# An antibody Fv against Msr8528, swap by swap

Our target is Msr8528 from Mesorhizobium, possibly just one domain of it: METIMKAIVTKSFIGRRDDRAESETFAVGSEIDGELAESAVNQKNAEFAGKKQGGKGRKSDLSKLSRPDLEKLAAEQEIDVPEAATDADIVALLEAGK

Our starting binder is an antibody Fv: VH: EVQLVESGGGLVQPGGSLRLSCAASGFTSSSKFMHWVRQAPGKGLEWVASISLDSGDAYYADSVKGRFTISADTSKNTAYLQMNSLRAEDTAVYYCARRERLPGGYKIYWGQGTLVTVSS VL: DIQMTQSPSSLSASVGDRVTITCRASQSLLFNVAWYQQKPGKAPKLLIYSASKLASGVPSRFSGSRSGTDFTLTISSLQPEDFATYYCQQNLGPLWTFGQGTKVEIK

Predicted complex (target, then binder):
């Protein structure tokens, strides 16, 4: 079972699909594949499907969370949080682990 | 019993493609991530890619970004690594790895590895 | 990116010696560090998880410790079967980093 390389455009650019002769403008949010997808990702105009979520939430948002919410987020990222860790320690770990 | 089994390794020419599989079984809780780690002959361990089984978010080392794609089929507890545009320096044993939550931390389990050789 | 700087790259020691291997993290990990032993042709074997917890079946001569961002693996009395390469690993979240490895040779 083969996975076709796909990417989502994050910055508008002008390029050409692998099977077309003409250039076109690819808008943010467009789905592309093949060598065009690889090139666009390498030039930072697109991201591959399944790319890491850019996950640095607004840091003020993390610092406003309750201890149980911070622990839940850490568990979702499989981060070991010792009981003695402060809420600030957990925020720092969450920001570092992305 | 916890088990990770890699498959799909082999000999491939530079510029070629290969798809690895990692089947997991015996884990008592749903793991959040599957990981690929490789080791070139005579070299150290190098993390390659990870995928969140919950969200599908994927993470890649800079050395493989744009060429490798990690994916998962959660119904089969299996992760895949599609490797395109292979180079000689991608020659390595590829391991999959997965965490299991234990009291006081996370233990990490490894498969036996599958060899990928990229050579003319 | 989190860097793990492992030292030394190699060492030679006699049976019965105390061996110490260190890793320095480029930022705080708290206890999100593991140590592995690897022999030629084998998958890495987990020795220590959560910086200091001994994995099941691992002899008690192995121990791990943390001081800030410095992590240490200690073998209190080196045995002939401890000839291997050792790696530290940060495992904070989904992006992992390994130390460069330490080859331990028995004289």
């Amino acid at each position: 079972m083969e996975t076709i390389m796909k990417a989502i455009v994050t910055k508008s650019f002008i390029g050409r699909r692998d099977d077309r002769a003409e250039s076109e403008t690819f808008a943010v949010g467009s789905e592309i594949d093949g060598e065009l997808a690889e090139s666009a990702v390498n030039q930072k105009n697109a991201e591959f499907a399944g790319k890491k979520q850019g996950g640095k939430g607004r840091k003020s948002d993390l610092s406003k969370l309750s201890r149980p919410d911070l622990e839940k987020l850490a568990a979702e990222q499989e981060i070991d949080v010792p009981e003695a860790a402060t809420d600030a320690d957990i925020v720092a770990l969450l920001e570092a682990g992305k | 019993e916890v088990q990770l089994v890699e498959s799909g390794g082999g000999l491939v020419q530079p510029g070629g493609s290969l798809r690895l599989s990692c089947a997991a079984s015996g884990f008592t809780s749903s793991s959040k991530f599957m990981h690929w780690v490789r080791q070139a002959p005579g070299k150290g361990l190098e993390w390659v890619a990870s995928i969140s089984l919950d969200s599908g978010d994927a993470y890649y080392a800079d050395s493989v970004k744009g060429r490798f794609t990690i994916s998962a089929d959660t119904s089969k507890n299996t992760a895949y690594l599609q490797m395109n545009s292979l180079r000689a320096e991608d020659t390595a044993v590829y391991y999959c790895a997965r965490r299991e939550r234990l009291p006081g931390g996370y233990k990490i389990y490894w498969g036996q590895g599958t060899l990928v050789t990229v050579s003319s | 990116d989190i860097q793990m700087t492992q030292s030394p790259s190699s060492l030679s020691a006699s049976v019965g010696d105390r061996v110490t291997i260190t890793c320095r993290a480029s930022q705080s990990l708290l206890f999100n560090v593991a140590w592995y032993q690897q022999k030629p042709g084998k998958a890495p074997k987990l020795l220590i998880y959560s910086a200091s917890k001994l994995a099941s079946g691992v002899p008690s001569r192995f121990s791990g410790s943390r001081s800030g961002t410095d992590f240490t693996l200690t073998i209190s009395s080196l045995q002939p079967e401890d000839f291997a390469t050792y790696y530290c690993q940060q495992n904070l979240g989904p992006l992992w980093t390994f130390g460069q490895g330490t080859k331990v040779e028995i004289k």

The site spans a strand and loop from Glu47 to Gln53, the stretch from Ala75 to Pro82, and the helix carrying Leu93, Ala96 and Gly97. Numbering is sequential along each chain. Binder residues are called heavy or light; all others are the target's.

Every structure and outcome here is computed, and nothing is measured. Each round is compared with the incumbent, the best design so far. We begin with an Fv that the prediction cannot place reliably on the target.

## The loops of both chains

Round one combines heavy D57N with light L29V and G93R, and predicted binding is about the same. The charge becomes more positive, but the Fv still has no settled position, so we keep the start.

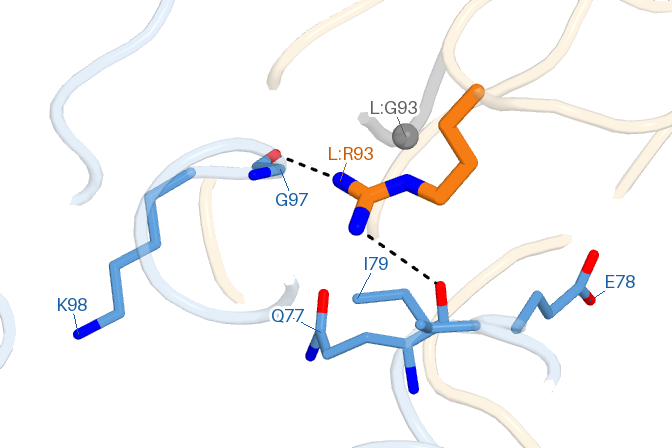
Light G93R near target Gln77, Glu78 and Gly97, with the old side chain gray, the new one orange and target residues blue. These views use one predicted model apiece and draw its polar contacts as dashes; the discussion ignores those that don't recur across predictions.

Round two tries heavy K32R, G56S and R99L, and comes out behind in the prediction. One positive charge is preserved and another removed, but without a dependable pose we cannot say what matters.

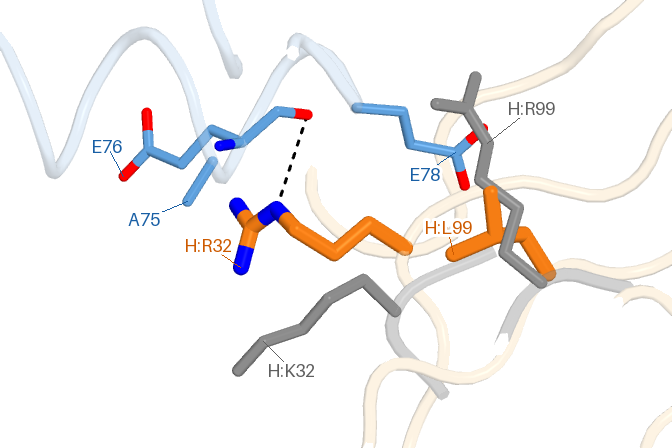
Heavy K32R and R99L with target Ala75, Glu76 and Glu78.

In round three, heavy Y59I with light L30F and G93F makes a poorer predicted binder. Aromatic rings leave the heavy chain and enter the light, while the placement stays uncertain.

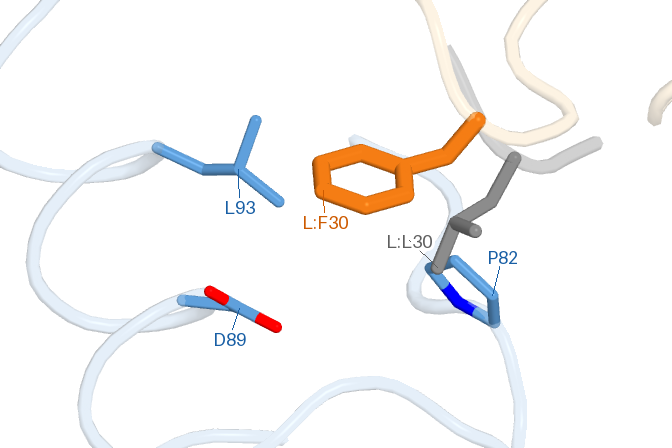
Light L30F with target Pro82, Asp89 and Leu93, the old binder overlaid on the new pose.

Round four shrinks side chains with heavy K32S and light F31L and N32A, which is predicted to impair binding. Again, we have no trustworthy contacts to explain it.

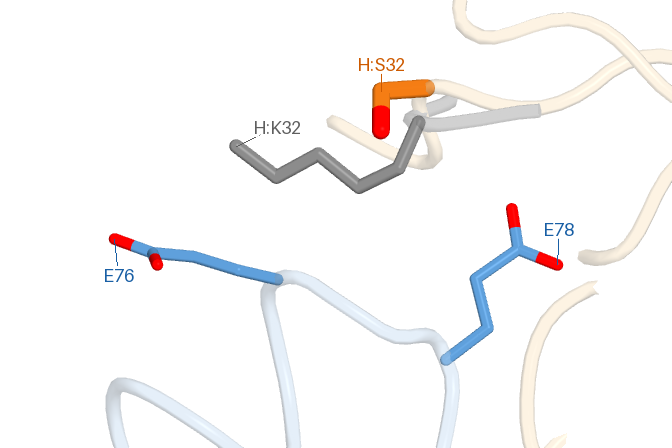
Heavy K32S with target Glu76 and Glu78, the old binder overlaid on the new pose.

Round five, heavy A58P and Y106I, leaves the prediction essentially level. Proline restricts the backbone and isoleucine replaces a ring, but docking remains unresolved. The start is still our incumbent.

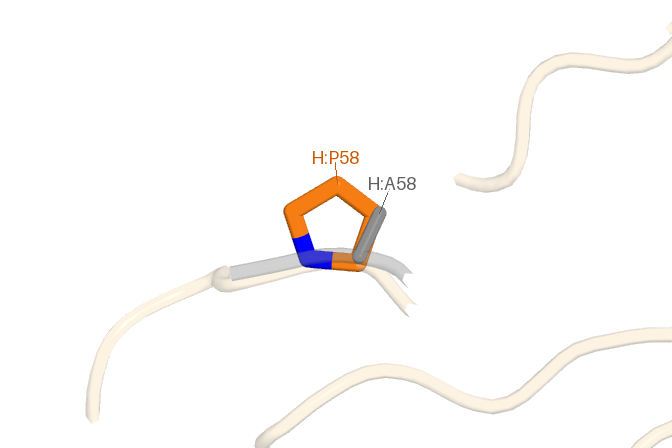
Heavy A58P, the old binder overlaid on the new pose, with no target residue near enough to draw.

Round six brings heavy D54S, R101K and K107N, and the modelled interface improves. We carry all three forward and now have a pose we can read. Yet none of these residues touches the target consistently. They may act through loop shape or charge, though the contacts don't tell us.

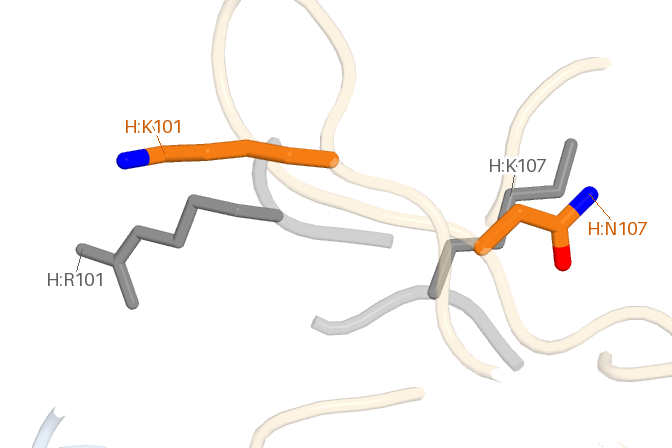
Heavy R101K and K107N, the old binder overlaid on the new pose, with no target residue near enough to draw.

## Around Asp80 and Pro82

Round seven makes light N32D and P94D, and is expected to be a much weaker binder. In the incumbent, light Asn32 lies against Asp80 and hydrogen-bonds to its backbone, while light Pro94 grazes Gln77 and Gly97. Now the pose becomes unreliable. Adding carboxylates beside an acidic stretch plausibly causes repulsion.

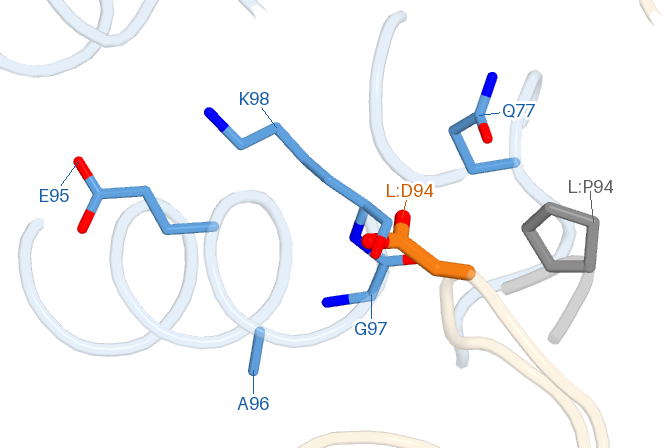
Light P94D with target Gln77, Glu95 and Gly97, the variant overlaid on the earlier pose.

With heavy F33R and A58N and light L29I, round eight falls behind in the prediction. Heavy Phe33 rests on Gln77 and Glu78, heavy Ala58 pairs its backbone with Lys51 and Gln53, and light Leu29 just reaches Leu93. The variant has no settled pose, and we cannot single out a cause.

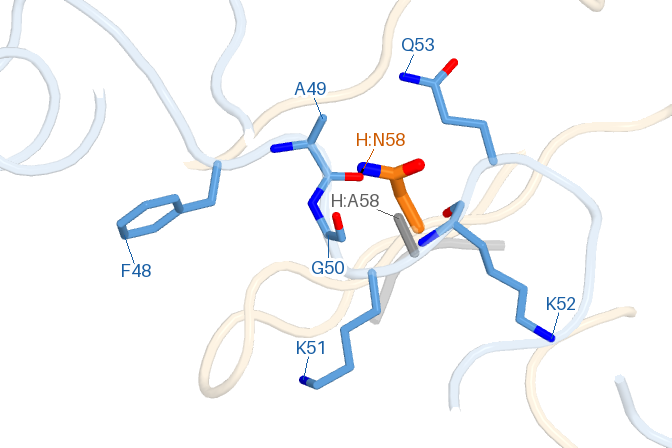
Heavy A58N beside target Phe48 through Gln53.

Round nine tries light F31Y and L95R, giving a better predicted binder and a new incumbent. Light Tyr31 sits on Pro82 as the phenylalanine does, a favorable meeting of rings. Light Arg95 keeps a faint contact with Gly97 and also brushes Lys98. Such small changes hardly explain the gain.

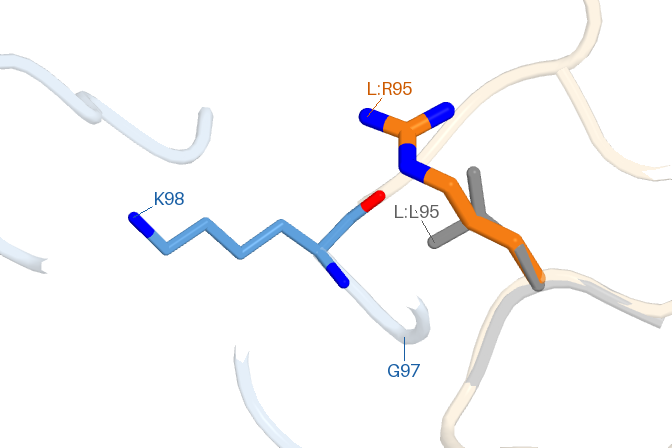
Light L95R with target Gly97 and Lys98.

## Around Glu78 and Gln53

In round ten, heavy K32Q joins light S50M and G93Y, and the modelled interface deteriorates sharply. Heavy Lys32 lies along Glu76 and Glu78, with a backbone hydrogen bond to the latter; glutamine only skims Glu78. Light Met50 touches Asp80 but cannot supply serine's hydrogen bond. Light Tyr93 gains a bond to Gln77 and packing against Gln77 and Ile79, evidently too little to compensate.

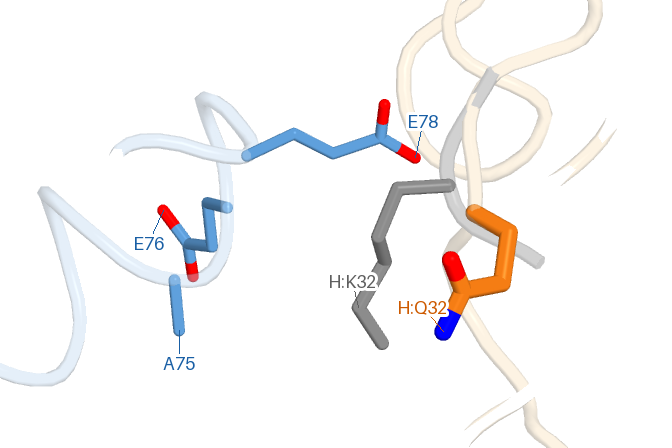
Heavy K32Q with target Ala75, Glu76 and Glu78.

Round eleven pairs heavy Y59F with light L29I, and predicted binding hardly moves, so the incumbent stays. Heavy Phe59 keeps the ring against Gln53 but lacks tyrosine's hydrogen bond, suggesting that the hydroxyl is dispensable. Light residue 29 still only grazes Leu93, and heavy Tyr60 leaves Lys52.

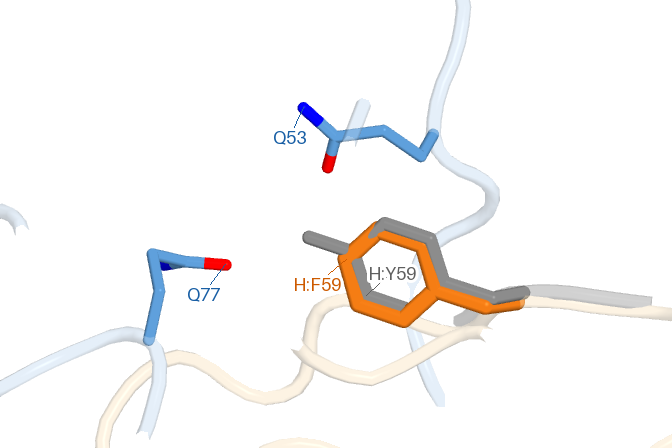
Heavy Y59F with target Gln53 and Gln77.

Round twelve, heavy R99H and Y106R, comes out far behind in the prediction. Heavy Arg99 forms salt bridges with Glu78 and Asp80 and bonds to the Glu78 backbone; the shorter, mostly neutral histidine merely rests on Glu78. Heavy Arg106 trades tyrosine's packing and hydrogen bond at Asp80 for a salt bridge, while heavy Arg19 loses its bridge to Glu47. Positive charge apparently needs the right placement.

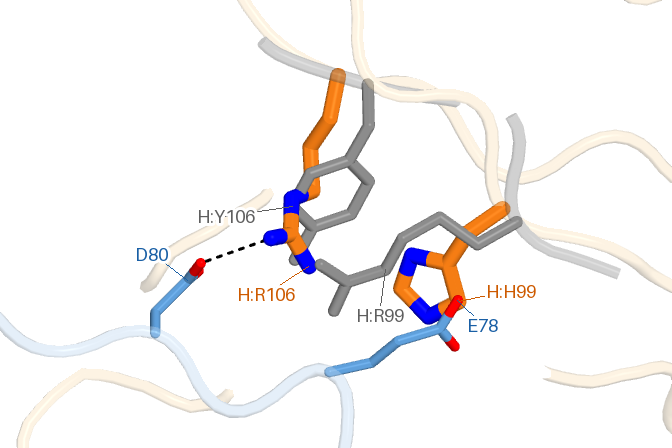
Heavy Y106R and R99H with target Glu78 and Asp80.

For round thirteen we have heavy K32Y with light Y31W and P94V, a much poorer predicted binder. Heavy Tyr32 stays against Glu78 but loses Glu76 and the backbone bond. Light Trp31 extends from Pro82 to Ala85, and light Val94 leaves Gly97. Heavy Phe33 and His35 gain bonds to Glu78, but bonds to Lys51 and Gln53 disappear. Losing the lysine beside acidic residues may again contribute.

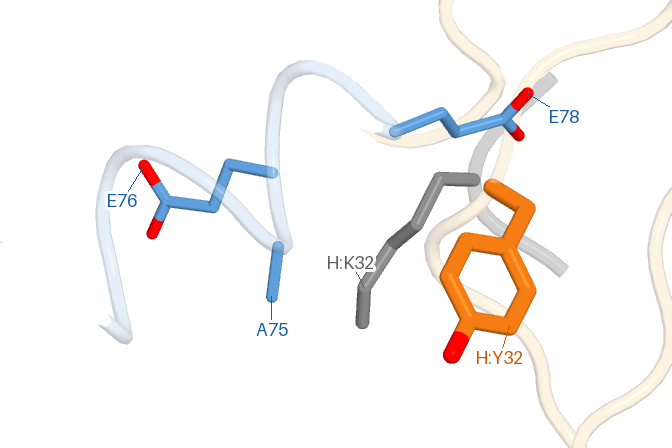
Heavy K32Y with target Ala75, Glu76 and Glu78.

Round fourteen makes heavy Y59S and R99Q, and is predicted to impair binding severely. Heavy Ser59 scarcely reaches Gln53. Heavy Gln99, like histidine, touches Glu78 without arginine's salt bridges or backbone bond, and heavy Tyr106 loses its bond to Asp80. This again points toward arginine, though losing the ring could also matter.

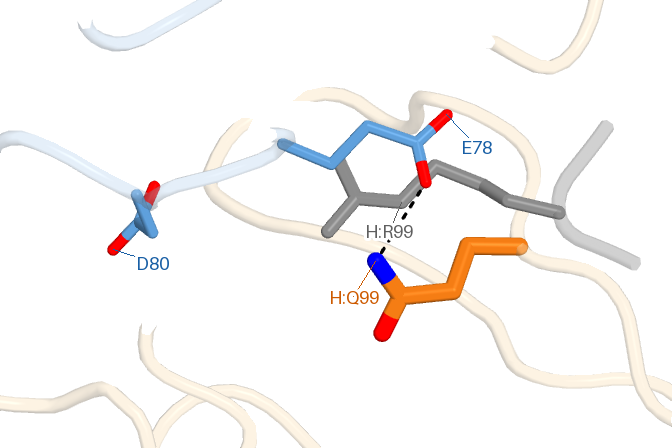
Heavy R99Q with target Glu78 and Asp80.

Round fifteen combines heavy Y106G with light P94I and R95G, and the expected result is a far weaker binder. Glycine removes the ring and hydroxyl that meet Asp80, and both light swaps alter residues skimming Gly97. No reliable pose remains. The glycines may also loosen their loops.

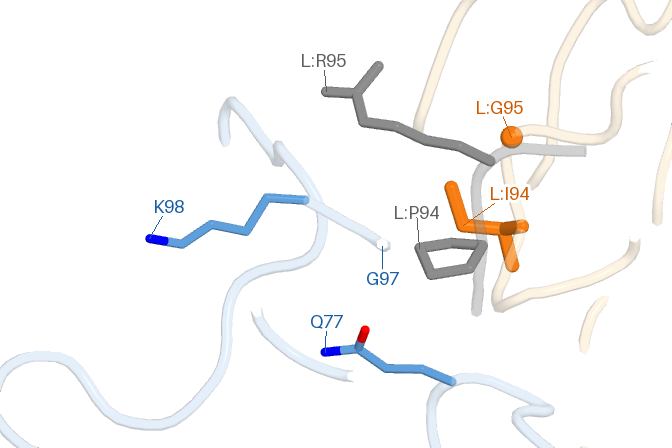
Light P94I and R95G with target Gln77, Gly97 and Lys98.

## The first loop of each chain

Round sixteen tries heavy S29P with light L30G and S52T, comes out ahead in the prediction, and becomes the incumbent. Light Leu30 packs against Pro82, Asp89 and Leu93, whereas glycine only brushes Leu93. The other swapped positions make no lasting contact before or after. Elsewhere, heavy Lys32 gains a salt bridge to Glu76 and heavy Tyr59 loses its bond to Gln53. A slight reseating of the Fv could explain the gain.

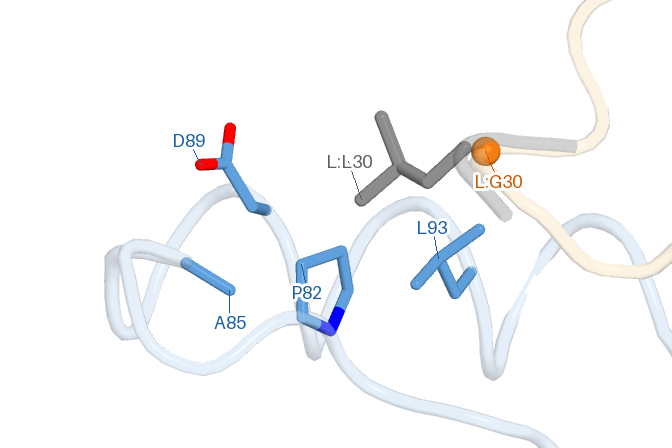
Light L30G with target Pro82, Ala85, Asp89 and Leu93.

Round seventeen makes heavy F33R and light N32Q, and the modelled interface deteriorates badly. Heavy Arg33 gains a backbone bond to Glu78 but leaves Gln77. Light Gln32 keeps Asp80 and also reaches Ile79 and the Glu78 backbone. Meanwhile, heavy Lys32 loses its hold on Glu76 and its backbone bond to Glu78. The longer side chains may displace a better arrangement.

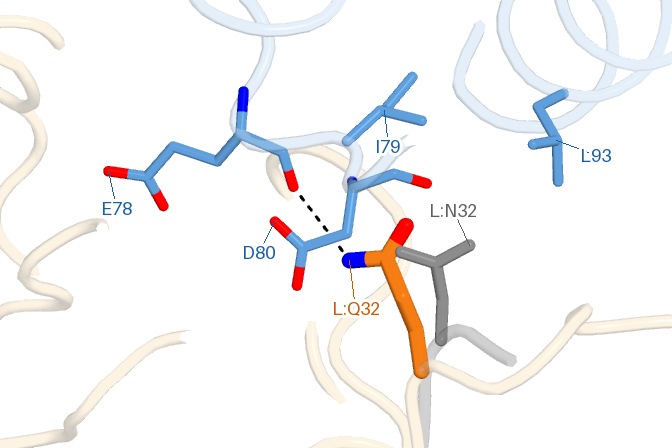
Light N32Q with target Glu78, Ile79, Asp80 and Leu93.

## What this target wants

The best design is that of round sixteen, carrying heavy S29P, D54S, R101K and K107N and light L30G, F31Y, S52T and L95R. It is a far better predicted binder than the start, with a moderately confident interface.

Here is its sequence: VH: EVQLVESGGGLVQPGGSLRLSCAASGFTPSSKFMHWVRQAPGKGLEWVASISLSSGDAYYADSVKGRFTISADTSKNTAYLQMNSLRAEDTAVYYCARREKLPGGYNIYWGQGTLVTVSS VL: DIQMTQSPSSLSASVGDRVTITCRASQSLGYNVAWYQQKPGKAPKLLIYSATKLASGVPSRFSGSRSGTDFTLTISSLQPEDFATYYCQQNLGPRWTFGQGTKVEIK

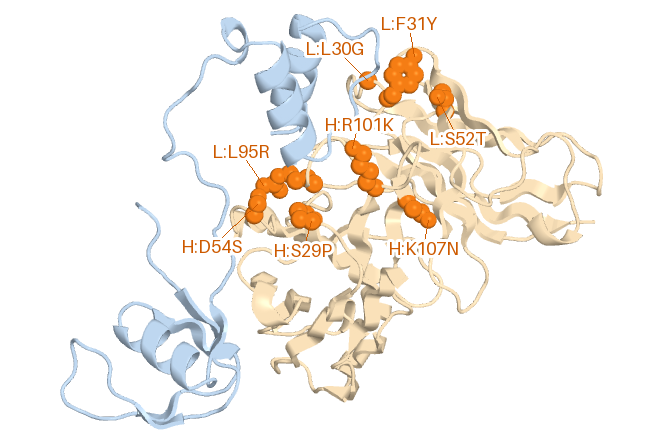
The final complex, target pale blue and binder pale orange, with side chains that differ from the start as orange spheres.

Since the swaps come in groups, our lessons about single positions are inferences. The predictions favor long, positive side chains facing the acidic stretch: heavy Lys32 at Glu76 and heavy Arg99 at Glu78 and Asp80. Around Asp80 they favor neutral hydrogen-bond donors, namely heavy Tyr106 and light Asn32 and Ser50.

They also favor rings: heavy Phe33 on Gln77 and Glu78, light Tyr31 on Pro82, and tyrosine or phenylalanine at heavy 59 on Gln53. Light Leu92, never varied, supplies hydrophobic packing against Ile79, Leu93, Ala96 and Gly97.

Heavy Gly56, Ala58 and Ile70 pair their backbones with the Gly50 to Gln53 loop. The heavy framework, also unvaried, meets Ile8, Gly29 and Ala49, and offers Arg19 to Glu47.

The predictions argue against adding acids at light 32 and 94, neutralizing heavy 32 or 99, and replacing the ring at heavy 33 with arginine. They do not favor new contacts bought by disturbing the grip on Glu76, Glu78 and Asp80.